A strand-borne tyrosine, next to a hydrophobic patch and an acidic loop, marked this site on the halobacterial output domain-containing protein from Natronoarchaeum.

Target sequence: MSSTALSDESARTVAEKVVDAISDAEGEAATELTPPLYDAIDPEALDAVTESMNSEGTIAFEYCGHEVRVDGDGEISIDG

Starting antibody Fv: VH: EVQLVQSGAEVKKPGESLKISCKGSGYTFTYYLIGWVRQMPGKGLEWMGIILVEDDLTRYSPSFQGQVTISADKSISTAYLQWSSLKASDTAMYYCARTNVFSMSMEFWGQGTLVTVSS VL: DIQMTQSPSSLSASVGDRVTITCRASQSYGYRLNWYQQKPGKAPKLLIYAASSLQSGVPSRFSGSGSGTDFTLTISSLQPEDFATYYCQQGPFSSGTFGQGTKVEVK

Folding the sequences together gives this model.
């Protein structure tokens, strides 16, 4: 089995993936993001919507000045 | 710029059907939620439901489940609110709004559609 | 069913006053409470999201605070354009709920 598969990613929610992506894009720790994601978001709602979309669907929203896009497979893209 | 433009005012009789529209522009319409809000004359705001336009995924307030239909036509960037049989109590202003899935905040609002149902 | 209760239902104030409006939720949804302003004949306008985050373009005299079930909107120095009705709104993805509104009137 390839060790390049990241086992921790199978446990991460879409919301956690979003925080990580924005943290990387901003160059700031997740705890420094404003507003803090967990104060501004219902992560269970985001996960529920993503699970209901077909794999070709996309939902977008603004967070920390970025346009965040999430597809039906849970893949994240930011600003582009 | 993000804009939501709603169809014009309607005067109807009880029992008639009605479909009002909300056309989005200035953004990728299929990527966002559209919510609907009712405001009866002299009253507060009431959340009716939402639609994810791309997949026609809808969610209704319990008070409106079975009372209205929310739909969209993504080829013309338009969401709809529809009644099969209007009642006098449906007399109200109806707003559409683009909704942020994170906060469930309604960030951009249409101008409203006044629906008057009277005998 | 989620209930949002605003206090007061109306108030009279003068330009320059500090105005405080409260919102109490029947259940906690954390910090996911939004505040809106509505003037007669106009669509609502988002002021505050996530309890305390100021929407772009909203004057800094507006602020929000609170968590859990008790939330507050504050206008630090009321301006003539701030006479309006204010609504709080909270709920999970599937059942947003508005408070009944607070009308701020000229004294």
């Amino acid at each position: 089995m390839s060790s390049t598969a990241l086992s921790d990613e199978s446990a991460r929610t879409v919301a956690e993936k979003v925080v990580d992506a924005i943290s990387d894009a901003e160059g700031e720790a997740a705890t420094e993001l404003t507003p803090p994601l967990y104060d501004a978001i219902d992560p269970e709602a985001l996960d529920a919507v993503t699970e209901s979309m077909n794999s070709e669907g996309t939902i977008a929203f603004e967070y920390c000045g970025h346009e965040v896009r999430v597809d039906g497979d849970g893949e994240i893209s930011i600003d582009g | 710029e993000v804009q939501l433009v709603q169809s014009g005012a309607e005067v109807k009789k009880p029992g008639e059907s009605l479909k009002i529209s909300c056309k989005g522009s200035g953004y990728t319409f299929t990527y966002y939620l559209i919510g609907w809000v009712r405001q009866m004359p002299g009253k507060g705001l009431e959340w009716m439901g939402i639609i994810l336009v791309e997949d026609d995924l809808t969610r209704y307030s319990p008070s409106f489940q079975g009372q209205v239909t929310i739909s969209a036509d993504k080829s013309i960037s338009t969401a709809y609110l529809q009644w099969s049989s209007l009642k006098a109590s449906d007399t109200a202003m109806y707003y559409c709004a683009r909704t942020n899935v994170f906060s469930m905040s309604m960030e951009f609002w249409g101008q409203g559609t006044l629906v008057t149902v009277s005998s | 069913d989620i209930q949002m209760t605003q206090s007061p239902s109306s108030l009279s104030a003068s330009v320059g006053d500090r105005v405080t409006i409260t919102c109490r939720a029947s259940q906690s949804y954390g910090y996911r409470l939004n505040w809106y302003q509505q003037k007669p004949g106009k669509a609502p306008k988002l002021l505050i999201y996530a309890a305390s985050s100021l929407q772009s373009g909203v004057p800094s005299r507006f602020s929000g605070s609170g968590s859990g079930t008790d939330f507050t909107l504050t206008i630090s120095s009321l301006q003539p354009e701030d006479f309006a009705t204010y609504y709080c709104q909270q709920g999970p993805f599937s059942s947003g709920t508005f408070g009944q509104g607070t009308k701020v009137e000229v004294k």

All structures were predicted, and all effects came from comparing computed interface scores, not from measurement. Binder residues carry H: (heavy) or L: (light), target residues have no prefix, and numbering is sequential along each chain. The starting design was the first baseline, and only a superior mutant could replace a baseline.

The first mutant, L:p.Phe93Trp, enlarged a CDR-L3 ring resting on the helix residues Ala45 and Val49. Predicted binding was unchanged. Tryptophan kept both contacts and reached Ala48, apparently to little advantage.

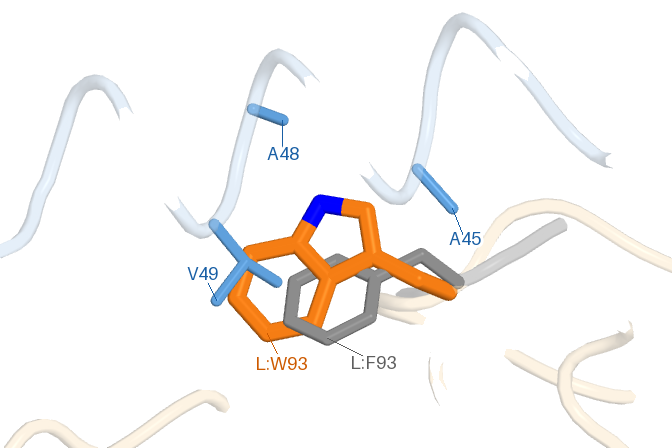
L:p.Phe93Trp is shown with the old side chain gray, the new one orange, and target residues Ala45, Ala48 and Val49 blue. The close-ups each come from a single predicted structure, whose polar contacts are dashed; a bond that most other predictions lack is treated as absent in the text.

Next, H:p.Tyr31Asn and H:p.Phe102Gln replaced two aromatics with amides. The CDR-H1 tyrosine had covered Thr58, Ala60 and Arg69, and the CDR-H3 phenylalanine Leu37, Ile41, Phe61 and Tyr63. Predicted affinity decreased. The complex could not be modelled reliably, though lost hydrophobic packing was a plausible cause.

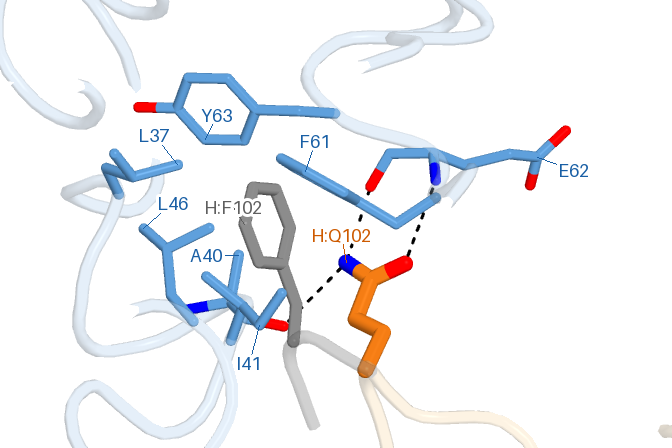
H:p.Phe102Gln appears among Leu37, Ile41, Phe61 and Tyr63.

L:p.Phe93Val shortened the side chain lying against Ala45 and Val49. This mutant was inferior by the score. Its placement was uncertain; a short, β-branched residue may have fitted the helix poorly.

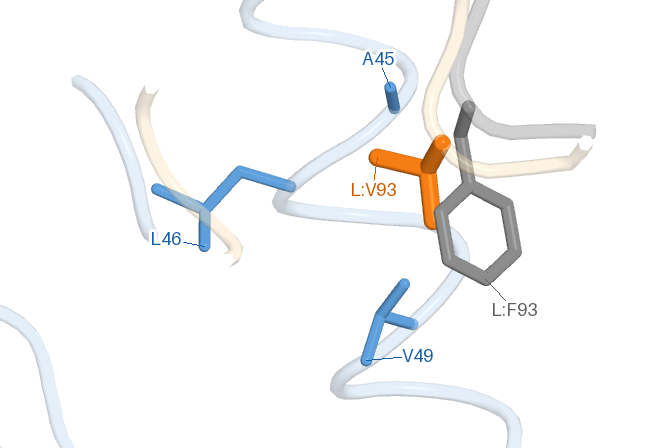
L:p.Phe93Val is drawn with Ala45, Leu46 and Val49.

In CDR-H2, H:p.Leu57Phe replaced a leucine that touched only Ser52. The edit was predicted to boost binding and entered the baseline. The ring spanned Ala48, Val49 and Ser52, probably covering the helix more fully, while H:Val101 and H:Met104 gained contact with Ala45.

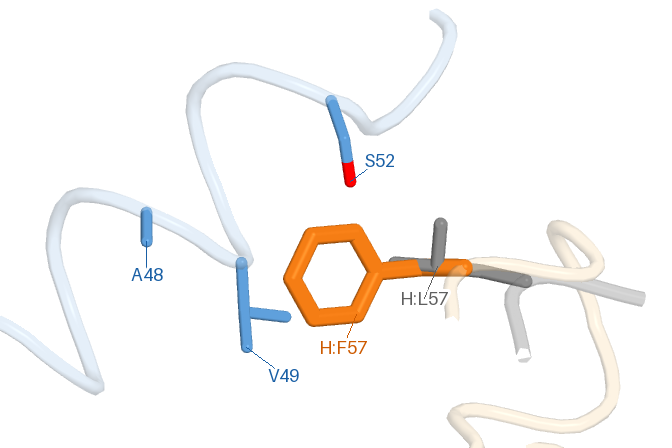
H:p.Leu57Phe appears beside Ala48, Val49 and Ser52.

H:p.Arg98Tyr altered a CDR-H3 residue that merely grazed Glu62. Predicted binding was reduced. Tyrosine found no lasting partner, and H:Tyr31, H:Leu33 and H:Asp55 lost contacts, suggesting that the ring disturbed neighbouring loops.

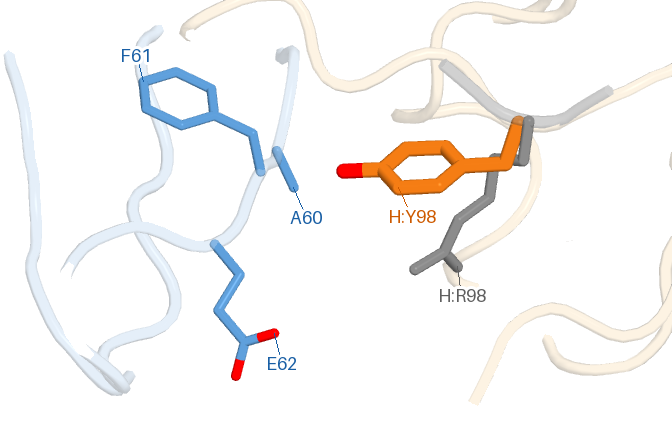
H:p.Arg98Tyr is shown near Ala60, Phe61 and Glu62.

H:p.Arg98Ser revisited that position alongside L:p.Arg32Asn, which removed a CDR-L1 arginine lying along Ala40, Ile41 and Asp42. Predicted affinity stayed about level, so neither was kept. Serine made no stable contact and asparagine only brushed the loop. Gains by CDR-H2 at Val49 and Ser52 may have offset losses there and at H:Tyr31.

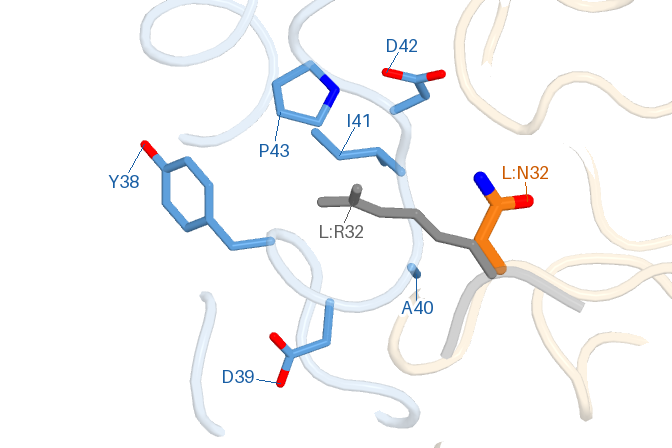
L:p.Arg32Asn is drawn with Ala40, Ile41 and Asp42.

Together, H:p.Tyr31Phe and H:p.Phe102Tyr removed a hydroxyl over Thr58, Ala60 and Arg69 and added one among Ile22, Ile41, Phe61 and Tyr63. The pair was computed to be unfavorable. H:Phe31 preserved its contacts, whereas H:Tyr102 shifted toward Pro35 and lost the backbone hydrogen bond to Asp42. The new hydroxyl in nonpolar surroundings was the likelier cause, although it was not tested alone.

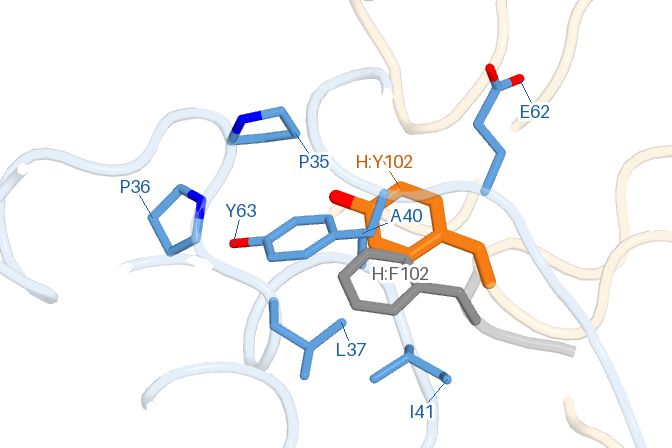
H:p.Phe102Tyr appears with Pro35, Leu37, Ile41 and Tyr63.

H:p.Met104His put a polar ring where a CDR-H3 methionine had met Asp42 and Ala45. Predicted binding was essentially unaltered, and the baseline stood. Histidine hydrogen-bonded to Asp42, but H:Phe102 lost its backbone bond to that residue, perhaps cancelling the gain.

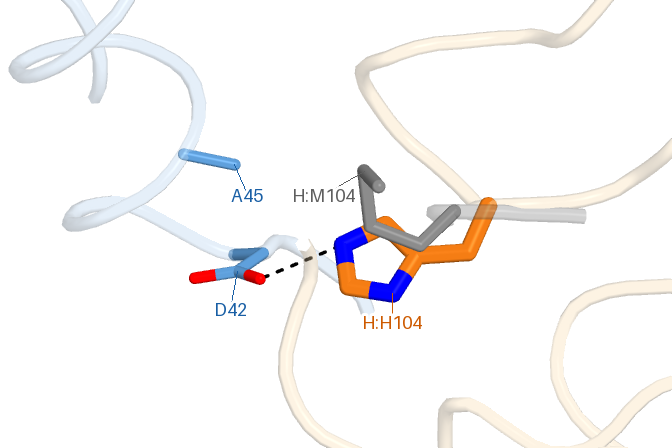
H:p.Met104His is shown beside Asp42 and Ala45.

Another mutant combined H:p.Phe102Leu, in the hydrophobic patch, with L:p.Pro92Lys, at a CDR-L3 proline skimming Asp42 and Glu44. Predicted affinity increased, and both edits were carried forward. Leucine retained Ile41, Phe61, Tyr63 and the Asp42 backbone bond while reaching Val18 and Leu46, and L:Tyr29 gained a hydrogen bond to Asp42. Lysine hardly touched the target. Either leucine's shape or added positive charge near the acidic residues could have helped.

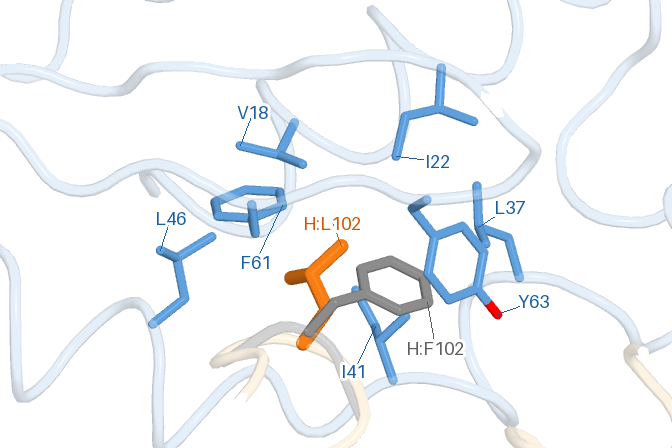
H:p.Phe102Leu appears among Val18, Ile41, Leu46, Phe61 and Tyr63.

One position along, H:p.Ser103Ile replaced a serine without any consistent target contact. The mutant was superior by the score and became the baseline. Isoleucine settled against Ile41 and Tyr63, probably burying more of the patch, even though H:Leu102 gave up Val18 and Leu46.

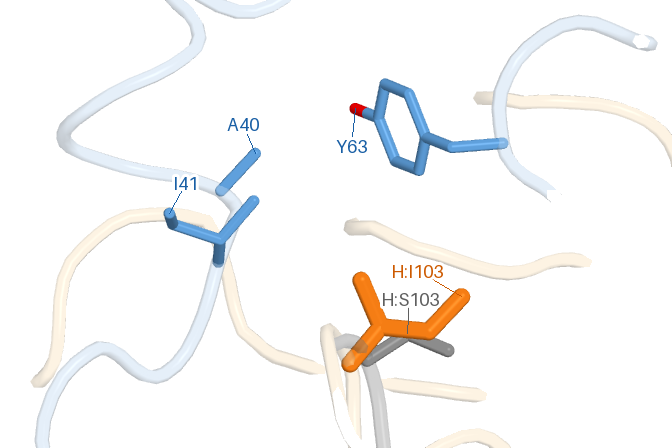
H:p.Ser103Ile is drawn with Ala40, Ile41 and Tyr63.

Four edits then came together: H:p.Tyr31Phe over Thr58, Ala60 and Arg69; H:p.Leu52Phe against Met53; L:p.Ser53Thr near Thr34 and Pro35; and L:p.Phe93Leu against Glu44, Ala45 and Ala48. Predicted binding was improved, and all four joined the baseline. H:Phe52 bridged Val49, Met53 and Ile59, and H:Glu54 gained a hydrogen bond to Asn54. H:Phe31 held the same contacts, L:Thr53 stayed peripheral, and L:Leu93 kept Ala45 and a backbone bond to Asp42. Filling the space between helix and strand was a reasonable explanation, but no edit was isolated.

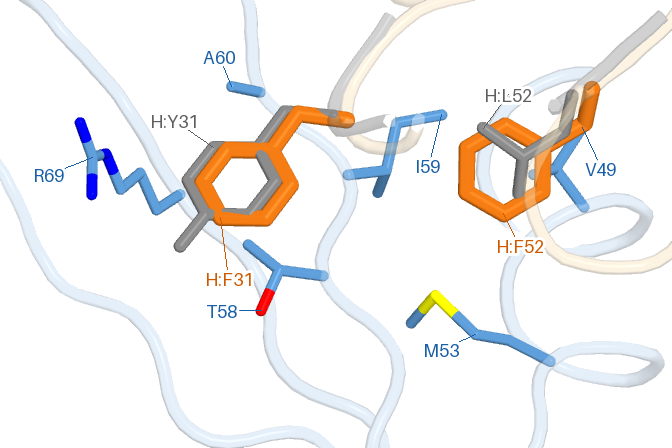
H:p.Tyr31Phe and H:p.Leu52Phe appear with Val49, Met53, Thr58, Ile59, Ala60 and Arg69.

H:p.Phe31Asp and L:p.Tyr31Asn exchanged two rings for small polar groups. The first ring had lain on the strands, the second across Pro35, Pro36, Asp39 and Ala40. The pair was predicted to diminish binding. Aspartate formed a salt bridge with Arg69 but packed only against Thr58, asparagine lost Pro36 and Ala40, and a salt bridge that L:Lys92 had by then formed with Asp42 disappeared. The new charge pair apparently could not repay these losses.

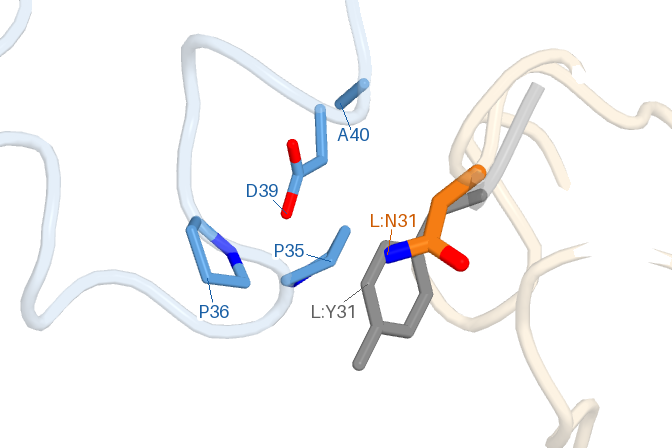
L:p.Tyr31Asn is shown with Pro35, Pro36, Asp39 and Ala40.

H:p.Ile103Thr and L:p.Tyr31Arg changed the isoleucine on Ile41 and Tyr63 and the tyrosine across the two prolines. Predicted affinity decreased sharply. Threonine lost Ile41, arginine lost Pro36 and Ala40, and the L:Lys92 bridge to Asp42 vanished again. Reducing nonpolar coverage in two places probably compounded the cost.

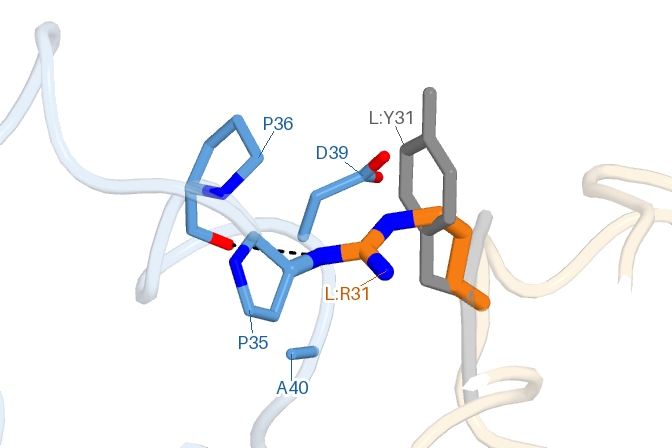
L:p.Tyr31Arg appears beside Pro35, Pro36, Asp39 and Ala40.

A broader mutant carried H:p.Leu33Gly at an Ile59 contact, H:p.Phe57Leu over Ala48 and Val49, L:p.Tyr31Lys at the prolines, and L:p.Ala50Gly at the fringe of Pro35, Ala40 and Tyr63. It was far inferior by the score. No dependable binding arrangement emerged, so contacts could not explain the result; reduced packing and glycine's flexibility were both possible causes.

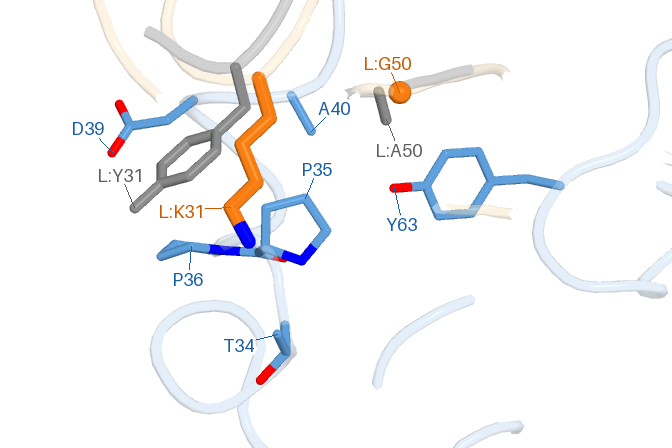
L:p.Tyr31Lys and L:p.Ala50Gly are overlaid on the baseline's pose near Pro35, Asp39, Ala40 and Tyr63.

H:p.Phe31Met and H:p.Tyr32Gln, at two rings touching Ala60, were joined by L:p.Tyr31Trp at the prolines and L:p.Ser52Arg just within reach of Pro35. The combination was computed to be unfavorable. Arginine gained packing against Thr34 and Pro35, but methionine lost Arg69, glutamine scarcely reached Ala60, tryptophan lost Ala40, and L:Lys92 parted from Asp42. These scattered losses presumably outweighed the gain.

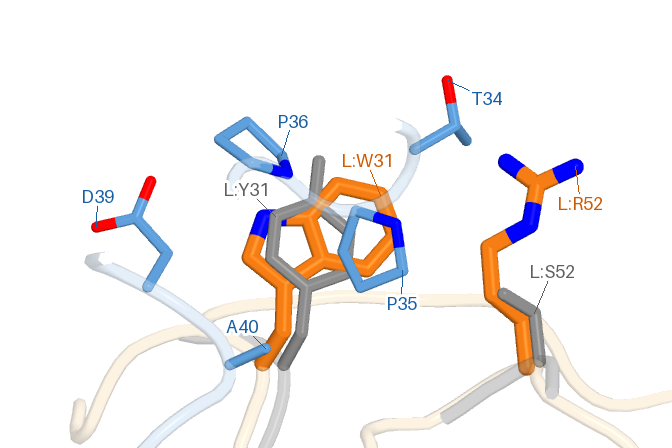
L:p.Tyr31Trp and L:p.Ser52Arg are drawn with Thr34, Pro35, Pro36, Asp39 and Ala40.

The best design, far superior to the start by the score and confidently modelled, carried H:p.Tyr31Phe, H:p.Leu52Phe, H:p.Leu57Phe, H:p.Phe102Leu, H:p.Ser103Ile, L:p.Ser53Thr, L:p.Pro92Lys and L:p.Phe93Leu.

Final sequence: VH: EVQLVQSGAEVKKPGESLKISCKGSGYTFTFYLIGWVRQMPGKGLEWMGIIFVEDDFTRYSPSFQGQVTISADKSISTAYLQWSSLKASDTAMYYCARTNVLIMSMEFWGQGTLVTVSS VL: DIQMTQSPSSLSASVGDRVTITCRASQSYGYRLNWYQQKPGKAPKLLIYAASTLQSGVPSRFSGSGSGTDFTLTISSLQPEDFATYYCQQGKLSSGTFGQGTKVEVK

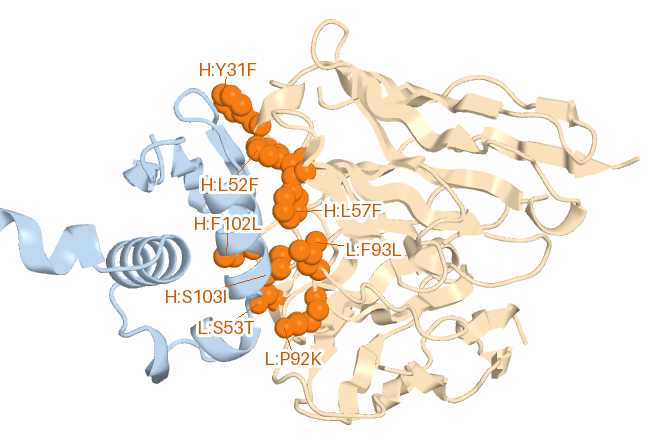
The final complex shows the target in pale blue, the binder in pale orange, and side chains differing from the start as orange spheres.

The predictions favored an aliphatic CDR-H3 core, with H:Val101 between helix and strand and H:Leu102 and H:Ile103 on Ile41 and Tyr63. Around it they favored aromatic rings: H:Phe57 on the helix, H:Phe52 between Val49 and Ile59, H:Phe31 on the strands, and L:Tyr31 over the prolines. Backbone hydrogen bonds to Asp39, Asp42, Ala60 and Glu62 accompanied this packing, and the positive L:Lys92 paired with Asp42 and Glu44. Only the gains from H:Phe57 and H:Ile103 were shown by single edits. The predictions disfavored valine at L:93 and tyrosine at H:98 and, on the evidence of combined edits, polar groups at H:102 or H:103 and replacing the ring at H:31 or L:31 with a polar or charged side chain.